Mutating a nanobody against a fungal glutathione peroxidase

Target, a fungal glutathione peroxidase: MAAKQAAEKFISEHAIAIFSKSYCPYCARAKGVISSLKIDQSKVGVLELDENQDGSSIQGYLGEKTGQRTVPNIFISGKHLGGCDDLLKAQSSGELEKLVASL

Starting nanobody, numbered sequentially along the chain: DVQLVESGGGLVQPGGSLRLSCAASGRTSSIFNMGWFRQAPGKEREFIGAIIWSDGFTYYALSEKGRFTISRDNSKNTLYLQMNSLRPEDTAVYYCAAVLDRDAYPEDFDYWGQGTLVTVSS

Folding the sequences together gives this model.
């Protein structure tokens, strides 16, 4: 219950929401891709699950919501994008640029 | 298996610098990721930063503000942590850790050194 509310609030408050673990190398690569975008970076939120006392519950909720239990778990404009592989595919295909063009 | 041995810890004054080393031995060709953690007394272990061994990509905890630099010497299988502008709150045991090539999502470090104590005090 608290985990659902925290996750949904985070997703709604940020144009790009990244659920992450600080020590995860794929999370670090995803953050790098997002930080390279020509967008207002204040619209990007990163929630480090390993540094949040509700982190495991939030990760569990995201698994129920999206079918993805892994990090990074990325949302753009409130819609689930996926993990690091999904982000890289969107970048290479040009779709990421389109998704963030209105931000 | 890989074995990790940290060195270079000690007593340093505030504002000082210190370089930690972590020598890896054993199955070093299987190293995917190596990194640094620290644990201050009474606190949970804290991630500092890491390097992906194959290409040298370095990354740091968001709380890290640029005082620490991770580097490596691939020929010696050695990881370094350069710590500058040290403060008393940096006092901790510093641990080297590694992930071997066996996971698509290497979220957990399975191999740890014994730790090296860094004390920042005047």
């Amino acid at each position: 219950m608290a985990a659902k509310q925290a996750a949904e609030k985070f997703i709604s408050e940020h144009a790009i929401a990244i659920f992450s673990k600080s020590y995860c190398p794929y999370c670090a690569r995803a953050k790098g891709v997002i930080s390279s975008l020509k967008i207002d970076q204040s619209k990007v939120g990163v929630l480090e699950l390993d540094e949040n006392q509700d982190g495991s519950s939030i990760q569990g909720y995201l698994g129920e919501k999206t079918g993805q239990r892994t990090v990074p778990n990325i949302f753009i404009s409130g819609k689930h994008l996926g993990g690091c592989d999904d982000l890289l595919k969107a970048q290479s295909s040009g779709e990421l640029e389109k998704l963030v063009a209105s931000l | 298996d890989v074995q990790l041995v940290e060195s270079g810890g000690g007593l340093v004054q505030p504002g000082g610098s210190l370089r930690l080393s972590c020598a890896a031995s054993g199955r070093t060709s299987s190293i995917f990721n190596m990194g640094w953690f620290r644990q201050a007394p009474g606190k949970e272990r804290e991630f500092i930063g890491a390097i992906i061994w194959s290409d040298g990509f370095t990354y740091y905890a968001l709380s890290e503000k640029g005082r620490f630099t991770i580097s490596r010497d691939n020929s010696k299988n050695t990881l370094y942590l350069q710590m500058n502008s040290l403060r008393p709150e940096d006092t901790a045991v510093y641990y080297c850790a590694a992930v071997l090539d066996r996971d698509a999502y290497p979220e957990d470090f399975d191999y740890w050194g014994q730790g090296t104590l860094v004390t920042v005090s005047s």

All structures and binding effects here are computed, and none has been measured.

1. What does Y59R, in the nanobody's CDR2, do? Result: The predicted effect is negative. Y59 lies against target Y23, C24, P25 and A28 and hydrogen-bonds to the Y23 backbone. The mutant cannot be placed reliably, perhaps because flexible, charged arginine replaces a flat ring poorly. The starting design remains the parent, meaning the best design so far.

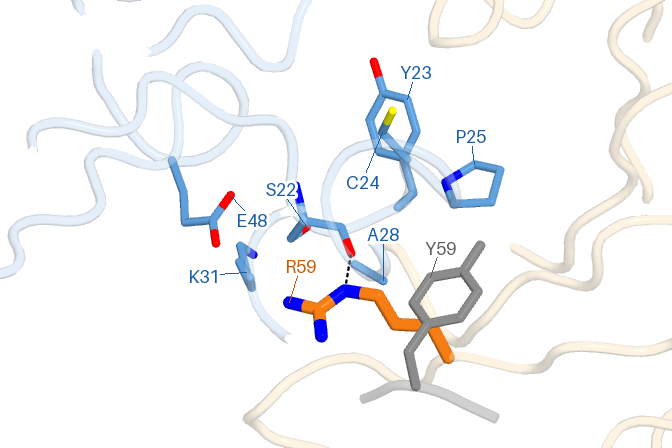
Y59R near target S22 to P25 and A28, with the old side chain gray, the new one orange and target residues blue. In every panel, a dashed line is a polar contact in that particular model; the description keeps to bonds found in a majority of the models.

2. How does D55Y, also in CDR2, fare? Result: It is computed to be unfavorable and is dropped. D55 forms a salt bridge with target R29, which neutral tyrosine cannot reproduce. That is a likely cause, although the mutant's own contacts are uncertain.

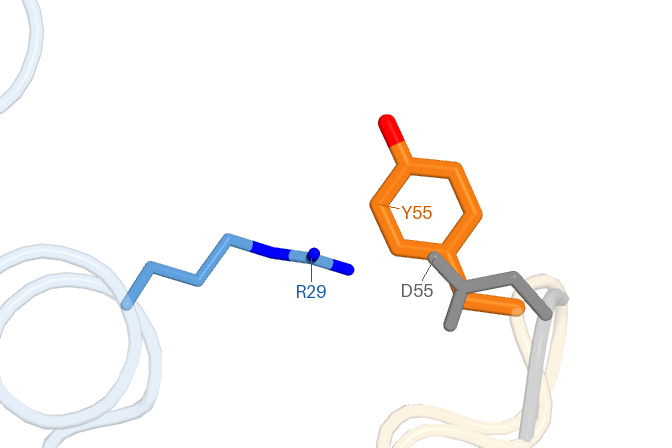
D55Y laid onto the parent's pose, beside target R29.

3. What happens when F32Y, Y59W, E107D and F109Y are combined? Result: The mutant is a better predicted binder and becomes the parent. In CDR1, Y32 keeps contact with target P25 and Y26. W59 still covers target P25 and A28, while its hydrogen bond moves from the backbone of Y23 to that of S22. In CDR3, the shorter D107 retains the salt bridge to target K21 and trades contact with V71 for a backbone hydrogen bond to Y23. Y109 stays against target Y23 and adds a hydrogen bond to its backbone. The added polar contacts may help, but no single mutation can be credited.

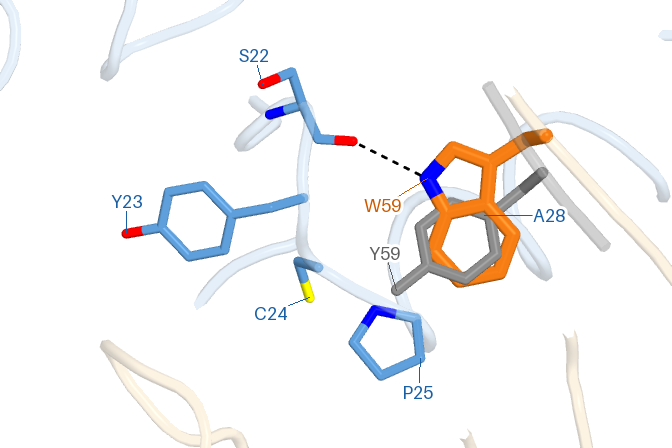
Y59W beside target S22 to P25 and A28.

4. What follows from Y32F, N33M, W59Y and D107E? Result: A large predicted loss leaves the parent in place. Three mutations restore starting residues, and the fourth lengthens a CDR1 side chain that touches target P25. With no dependable model of the complex, their effects cannot be separated.

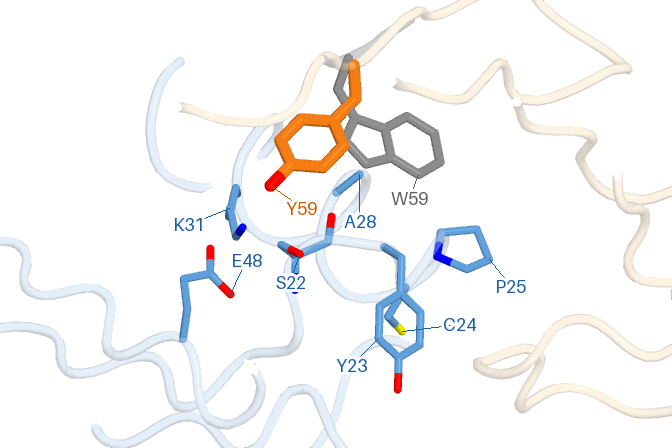
W59Y laid onto the parent's pose, near target S22 to P25 and A28.

5. What about N33M, F57K, Y105G and Y109F? Result: The set is computed to be strongly unfavorable and is discarded. The parent's Y105, in CDR3, rests against target Y26, T70, V71, P72 and C84 and hydrogen-bonds to the C84 and D85 backbones. Glycine removes that side chain, F109 lacks a hydroxyl to bond with target Y23, and K57 replaces a ring on target A28 with a charge. Any of these, or M33, could matter, and the mutant's position is unresolved.

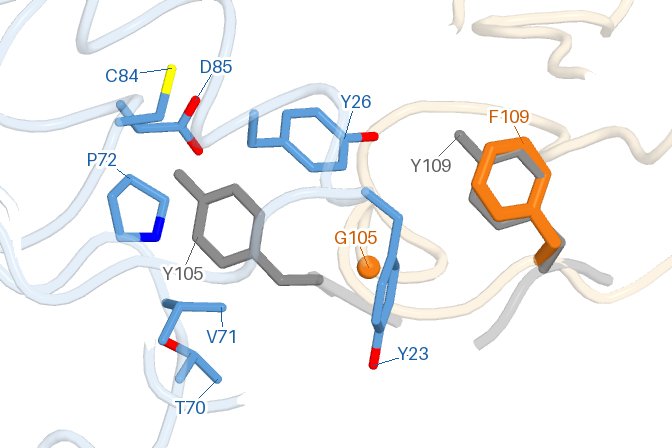
Y105G and Y109F laid onto the parent's pose, near target Y23, Y26, T70 to P72, C84 and D85.

6. How does T58P in CDR2 compare with the parent? Result: It is a far poorer predicted binder and is not kept. T58 has no consistent target contact, yet the mutant cannot be docked with confidence. Proline restricts the backbone and removes an amide hydrogen, so it may displace the nanobody's neighboring F57 and W59.

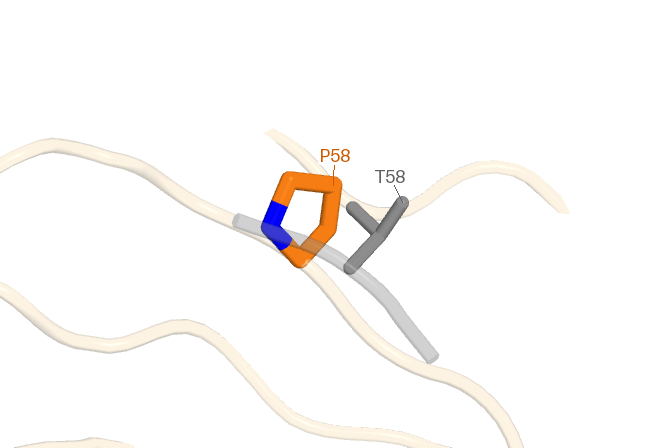
T58P, with no target residue close enough to draw.

7. What is the effect of I52W in CDR2? Result: It gives a predicted loss, so I52 stays. Isoleucine only grazes target P25 and R29. The much larger tryptophan may not fit there, though no reliable structure confirms this.

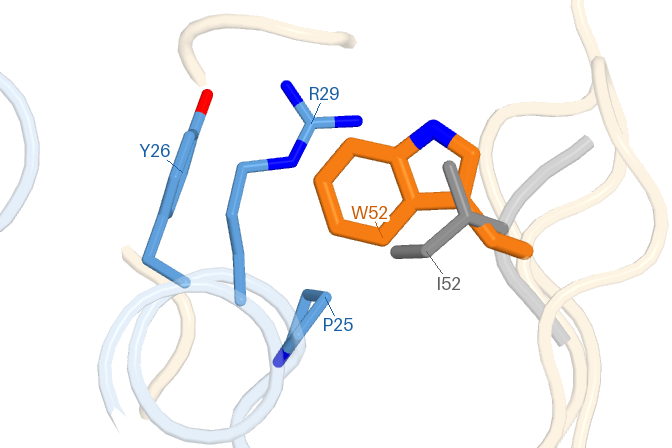
I52W near target P25, Y26 and R29.

8. How do I52S, D55Y, W59M and Y105N fare together? Result: The predicted effect is strongly negative, and none is kept. The set removes the acid paired with target R29 and the rings at nanobody positions 59 and 105, leaving the binding mode uncertain. D55Y was unfavorable alone in an earlier parent, so it plausibly contributes.

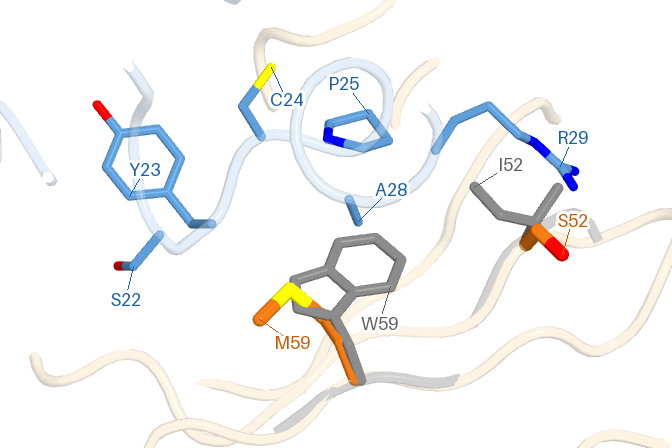
W59M and I52S laid onto the parent's pose, near target S22 to P25, A28 and R29.

9. What does Y32D do? Result: It brings a large predicted loss and is rejected. The Y32 ring lies against target P25 and Y26, a largely nonpolar surface. A short, charged aspartate probably covers it poorly and is costly to remove from water. No trustworthy pose emerges.

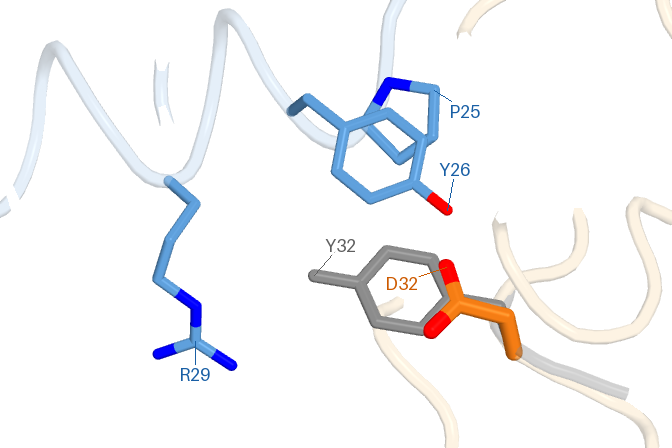
Y32D laid onto the parent's pose, near target P25, Y26 and R29.

10. What comes of N33I, F57R, W59R and V99L? Result: The mutant is a much poorer predicted binder and is set aside. Arginines replace the rings on target P25 and A28, possibly bringing positive charge too near target R29. However, N33 also touches target P25, V99 in CDR3 has no regular contact, and the mutant's placement is unknown, so the cause remains open.

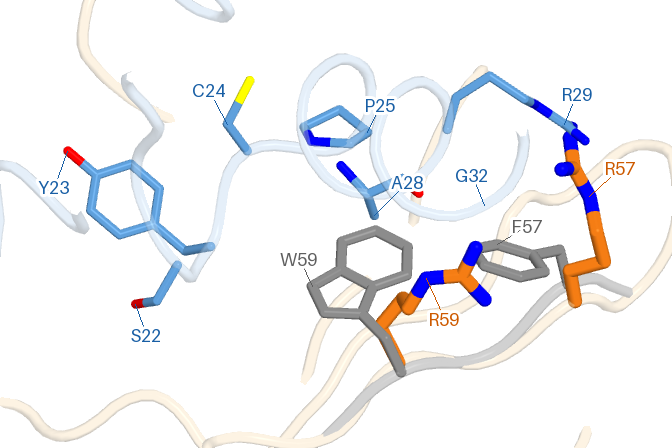
W59R and F57R laid onto the parent's pose, near target S22 to P25, A28, R29 and G32.

11. How does the charge reversal D107K fare? Result: It is computed to be highly unfavorable, and D107 stays. Aspartate pairs with target K21 and makes a backbone hydrogen bond with target Y23. Lysine would be expected to repel K21, which may explain why the mutant finds no convincing position.

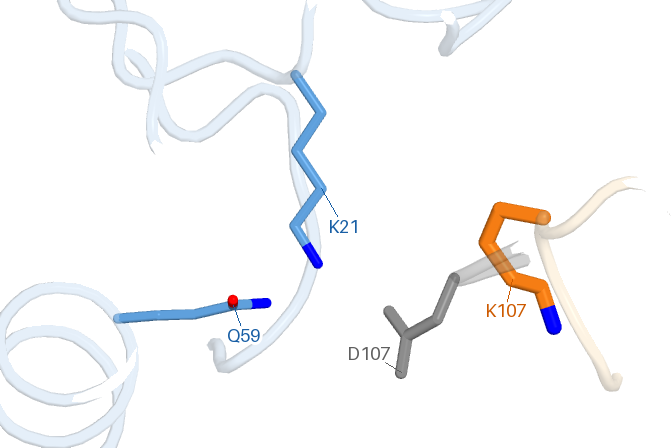
D107K laid onto the parent's pose, near target K21 and Q59.

12. What does N33A do in CDR1? Result: It gives a large predicted gain and becomes the parent. Alanine touches target P25, as asparagine does, and the new contacts appear elsewhere. W59 reaches target C24, D107 hydrogen-bonds to target Q59, and Y109 meets target P25. A small nonpolar side chain probably lets the surrounding loops settle closer.

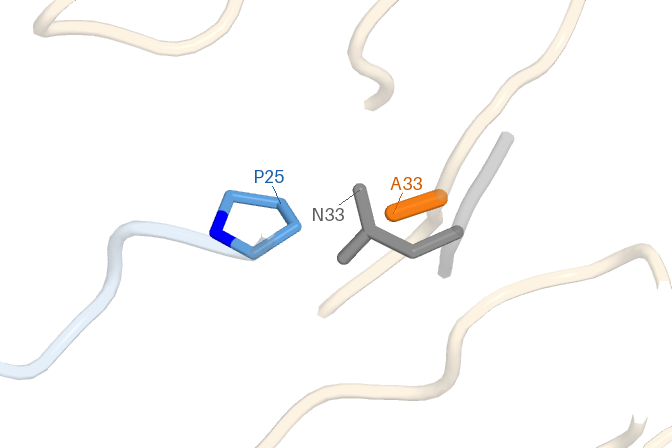
N33A beside target P25.

13. What is the effect of Y105L? Result: Predicted binding is about unchanged, and the parent stays. In this parent, Y105 contacts only target Y26 and D85. Leucine makes no lasting contact, which suggests that the ring now contributes little.

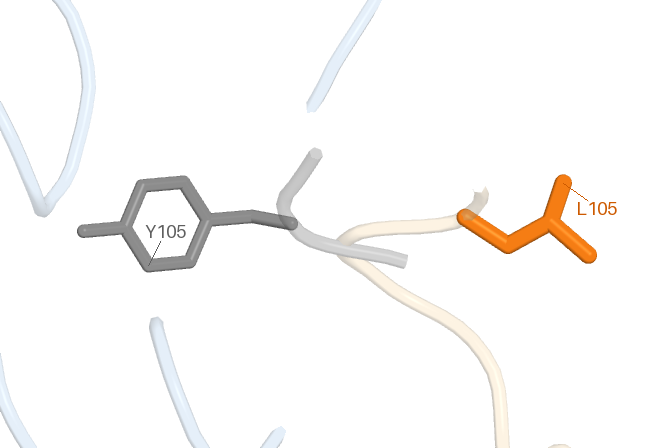
Y105L, with the parent laid onto the mutant's pose and no target residue close enough to draw.

14. What happens with I52V, F57E, Y105F and P106L? Result: The predicted effect is strongly negative, and the set is dropped. Nanobody positions 52, 57 and 106 lose their hold on target P25, Y26, A28 and R29, while F105 only brushes target T70. D55 also loses its salt bridge to target R29, and V99 its contact with target P25. The damage extends beyond the mutated sites and cannot be assigned to one.

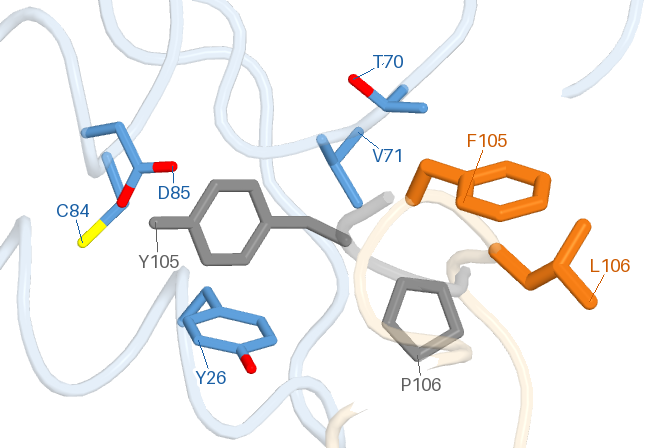
Y105F and P106L near target Y26, T70, V71, C84 and D85.

15. How does Y105N fare alone? Result: It is computed to be roughly neutral and is not adopted. Like leucine, asparagine gives up the contacts with target Y26 and D85. Polar and nonpolar replacements behave alike, so this position appears tolerant in the present parent.

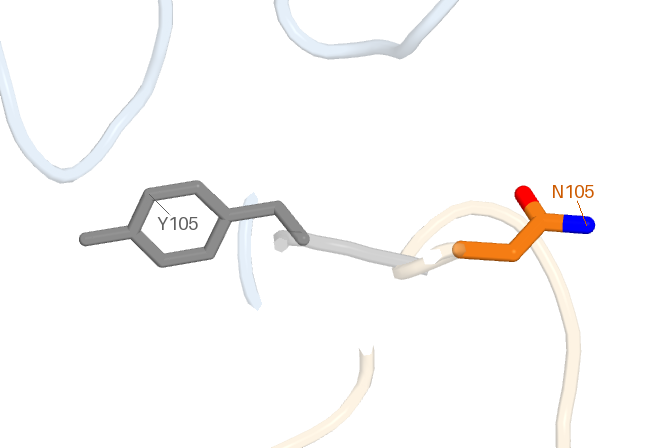
Y105N, with the parent laid onto the mutant's pose and no target residue near enough to show.

16. What does Y32L do? Result: The mutant is a poorer predicted binder, so Y32 stays. Leucine still touches target P25 and Y26, but D55 loses target R29, W59 loses target C24, and Y109 loses target P25. The aromatic ring may help orient the whole nanobody in a way that hydrophobicity alone does not.

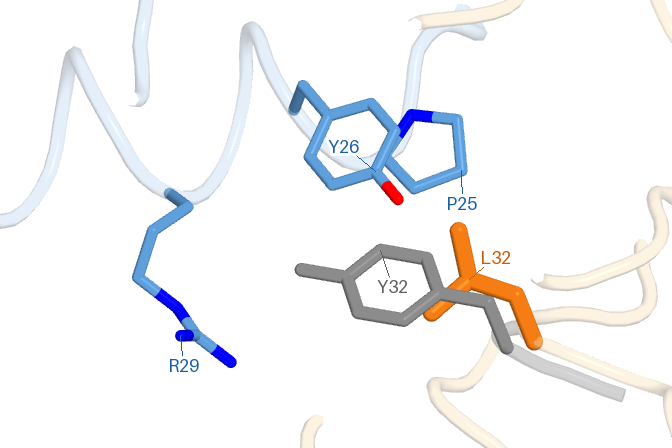
Y32L near target P25, Y26 and R29.

17. What about A33M? Result: The predicted loss is large, and A33 stays. Methionine keeps contact with target P25, but Y32 leaves target P25 and Y26, and the D55 salt bridge breaks. New contacts, L62 with target V46 and Y105 with target T70, do not compensate. The longer side chain seems to shift the interface, consistent with the gain from alanine.

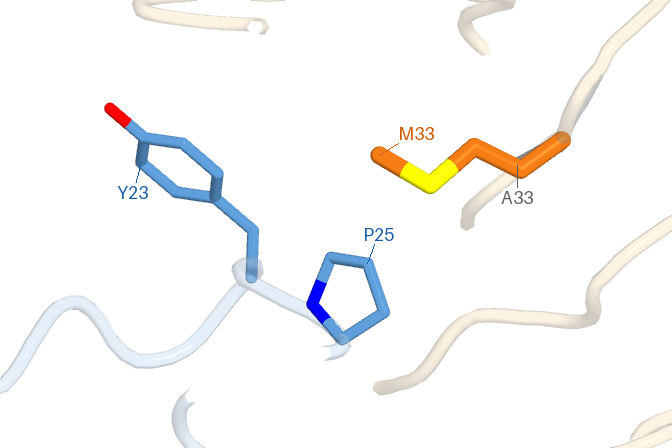
A33M near target Y23 and P25, with the parent laid onto the mutant's pose.

18. How does P106Y in CDR3 fare? Result: It is computed to be favorable and becomes the parent. Proline rests against target Y26, whereas tyrosine only skims target Y26 and V71. These contacts do not explain the gain, although replacing proline might let the loop relax.

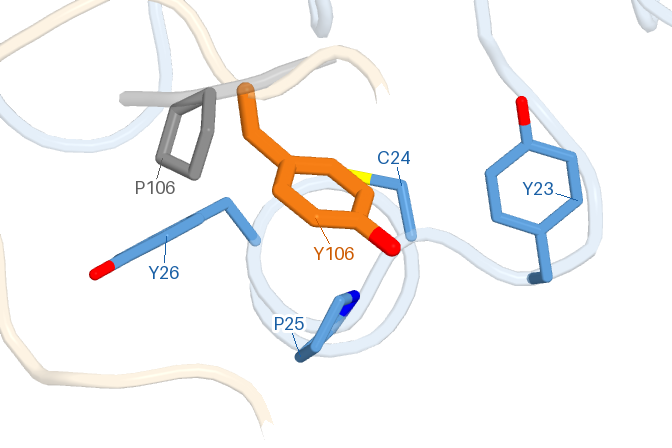
P106Y near target Y23 to Y26.

19. What follows from Y32F, F57R, W59Y and D107E? Result: The mutant is a far poorer predicted binder and is not kept. F32 retains target P25 and Y26, and E107 still pairs with target K21 but lacks the backbone hydrogen bond to Y23. R57 meets target G32 instead of A28. Y59 loses target C24 and P25 and moves its hydrogen bond from the S22 backbone to that of Y23. I52 and D55 both lose target R29, although I52 gains target P25 and framework L62 gains target E48 and E51. The nanobody appears to shift, with no single mutation isolated as the cause.

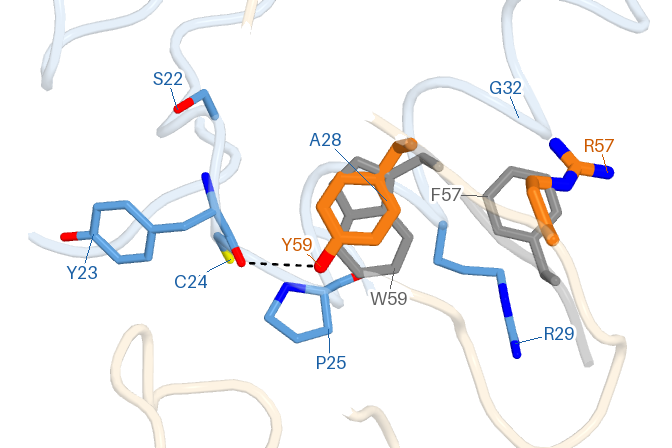
W59Y and F57R near target S22 to P25, A28, R29 and G32.

The best design is mutant 18, which carries F32Y, N33A, Y59W, P106Y, E107D and F109Y: DVQLVESGGGLVQPGGSLRLSCAASGRTSSIYAMGWFRQAPGKEREFIGAIIWSDGFTWYALSEKGRFTISRDNSKNTLYLQMNSLRPEDTAVYYCAAVLDRDAYYDDYDYWGQGTLVTVSS

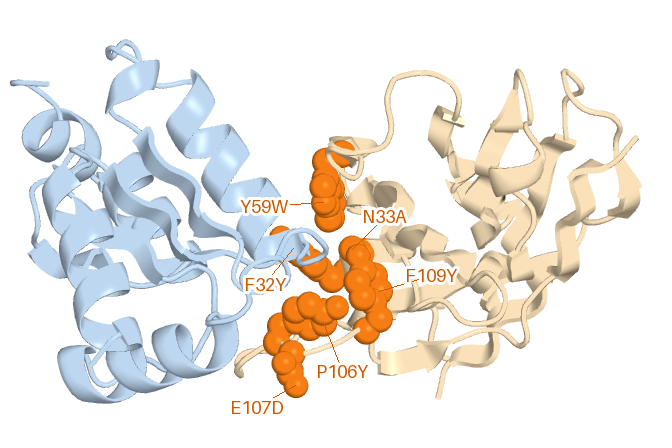
The whole final complex, with the target pale blue, the nanobody pale orange and side chains that differ from the start as orange spheres.

This design is a far better predicted binder than the start, and its interface is modelled with moderate confidence. The predictions favor covering the target's K21 to R29 stretch with aromatic side chains. Nanobody Y32 lies on target P25 and Y26, F57 on target A28, W59 on target C24, P25 and A28, and Y109 on target Y23 and P25. Framework F37 and F47 also meet target Y23, while W59 and Y109 hydrogen-bond to the target backbone. Acids flank this patch, with D107 paired to target K21 and D55 to target R29.

The predictions also favor a small alanine at nanobody position 33 and, for unclear reasons, tyrosine at 106. With A33 present, position 105 tolerates leucine or asparagine. They disfavor losing either acid, replacing the ring at 32 with leucine or aspartate, arginine at 59, bulk at 33 or 52, and proline at 58.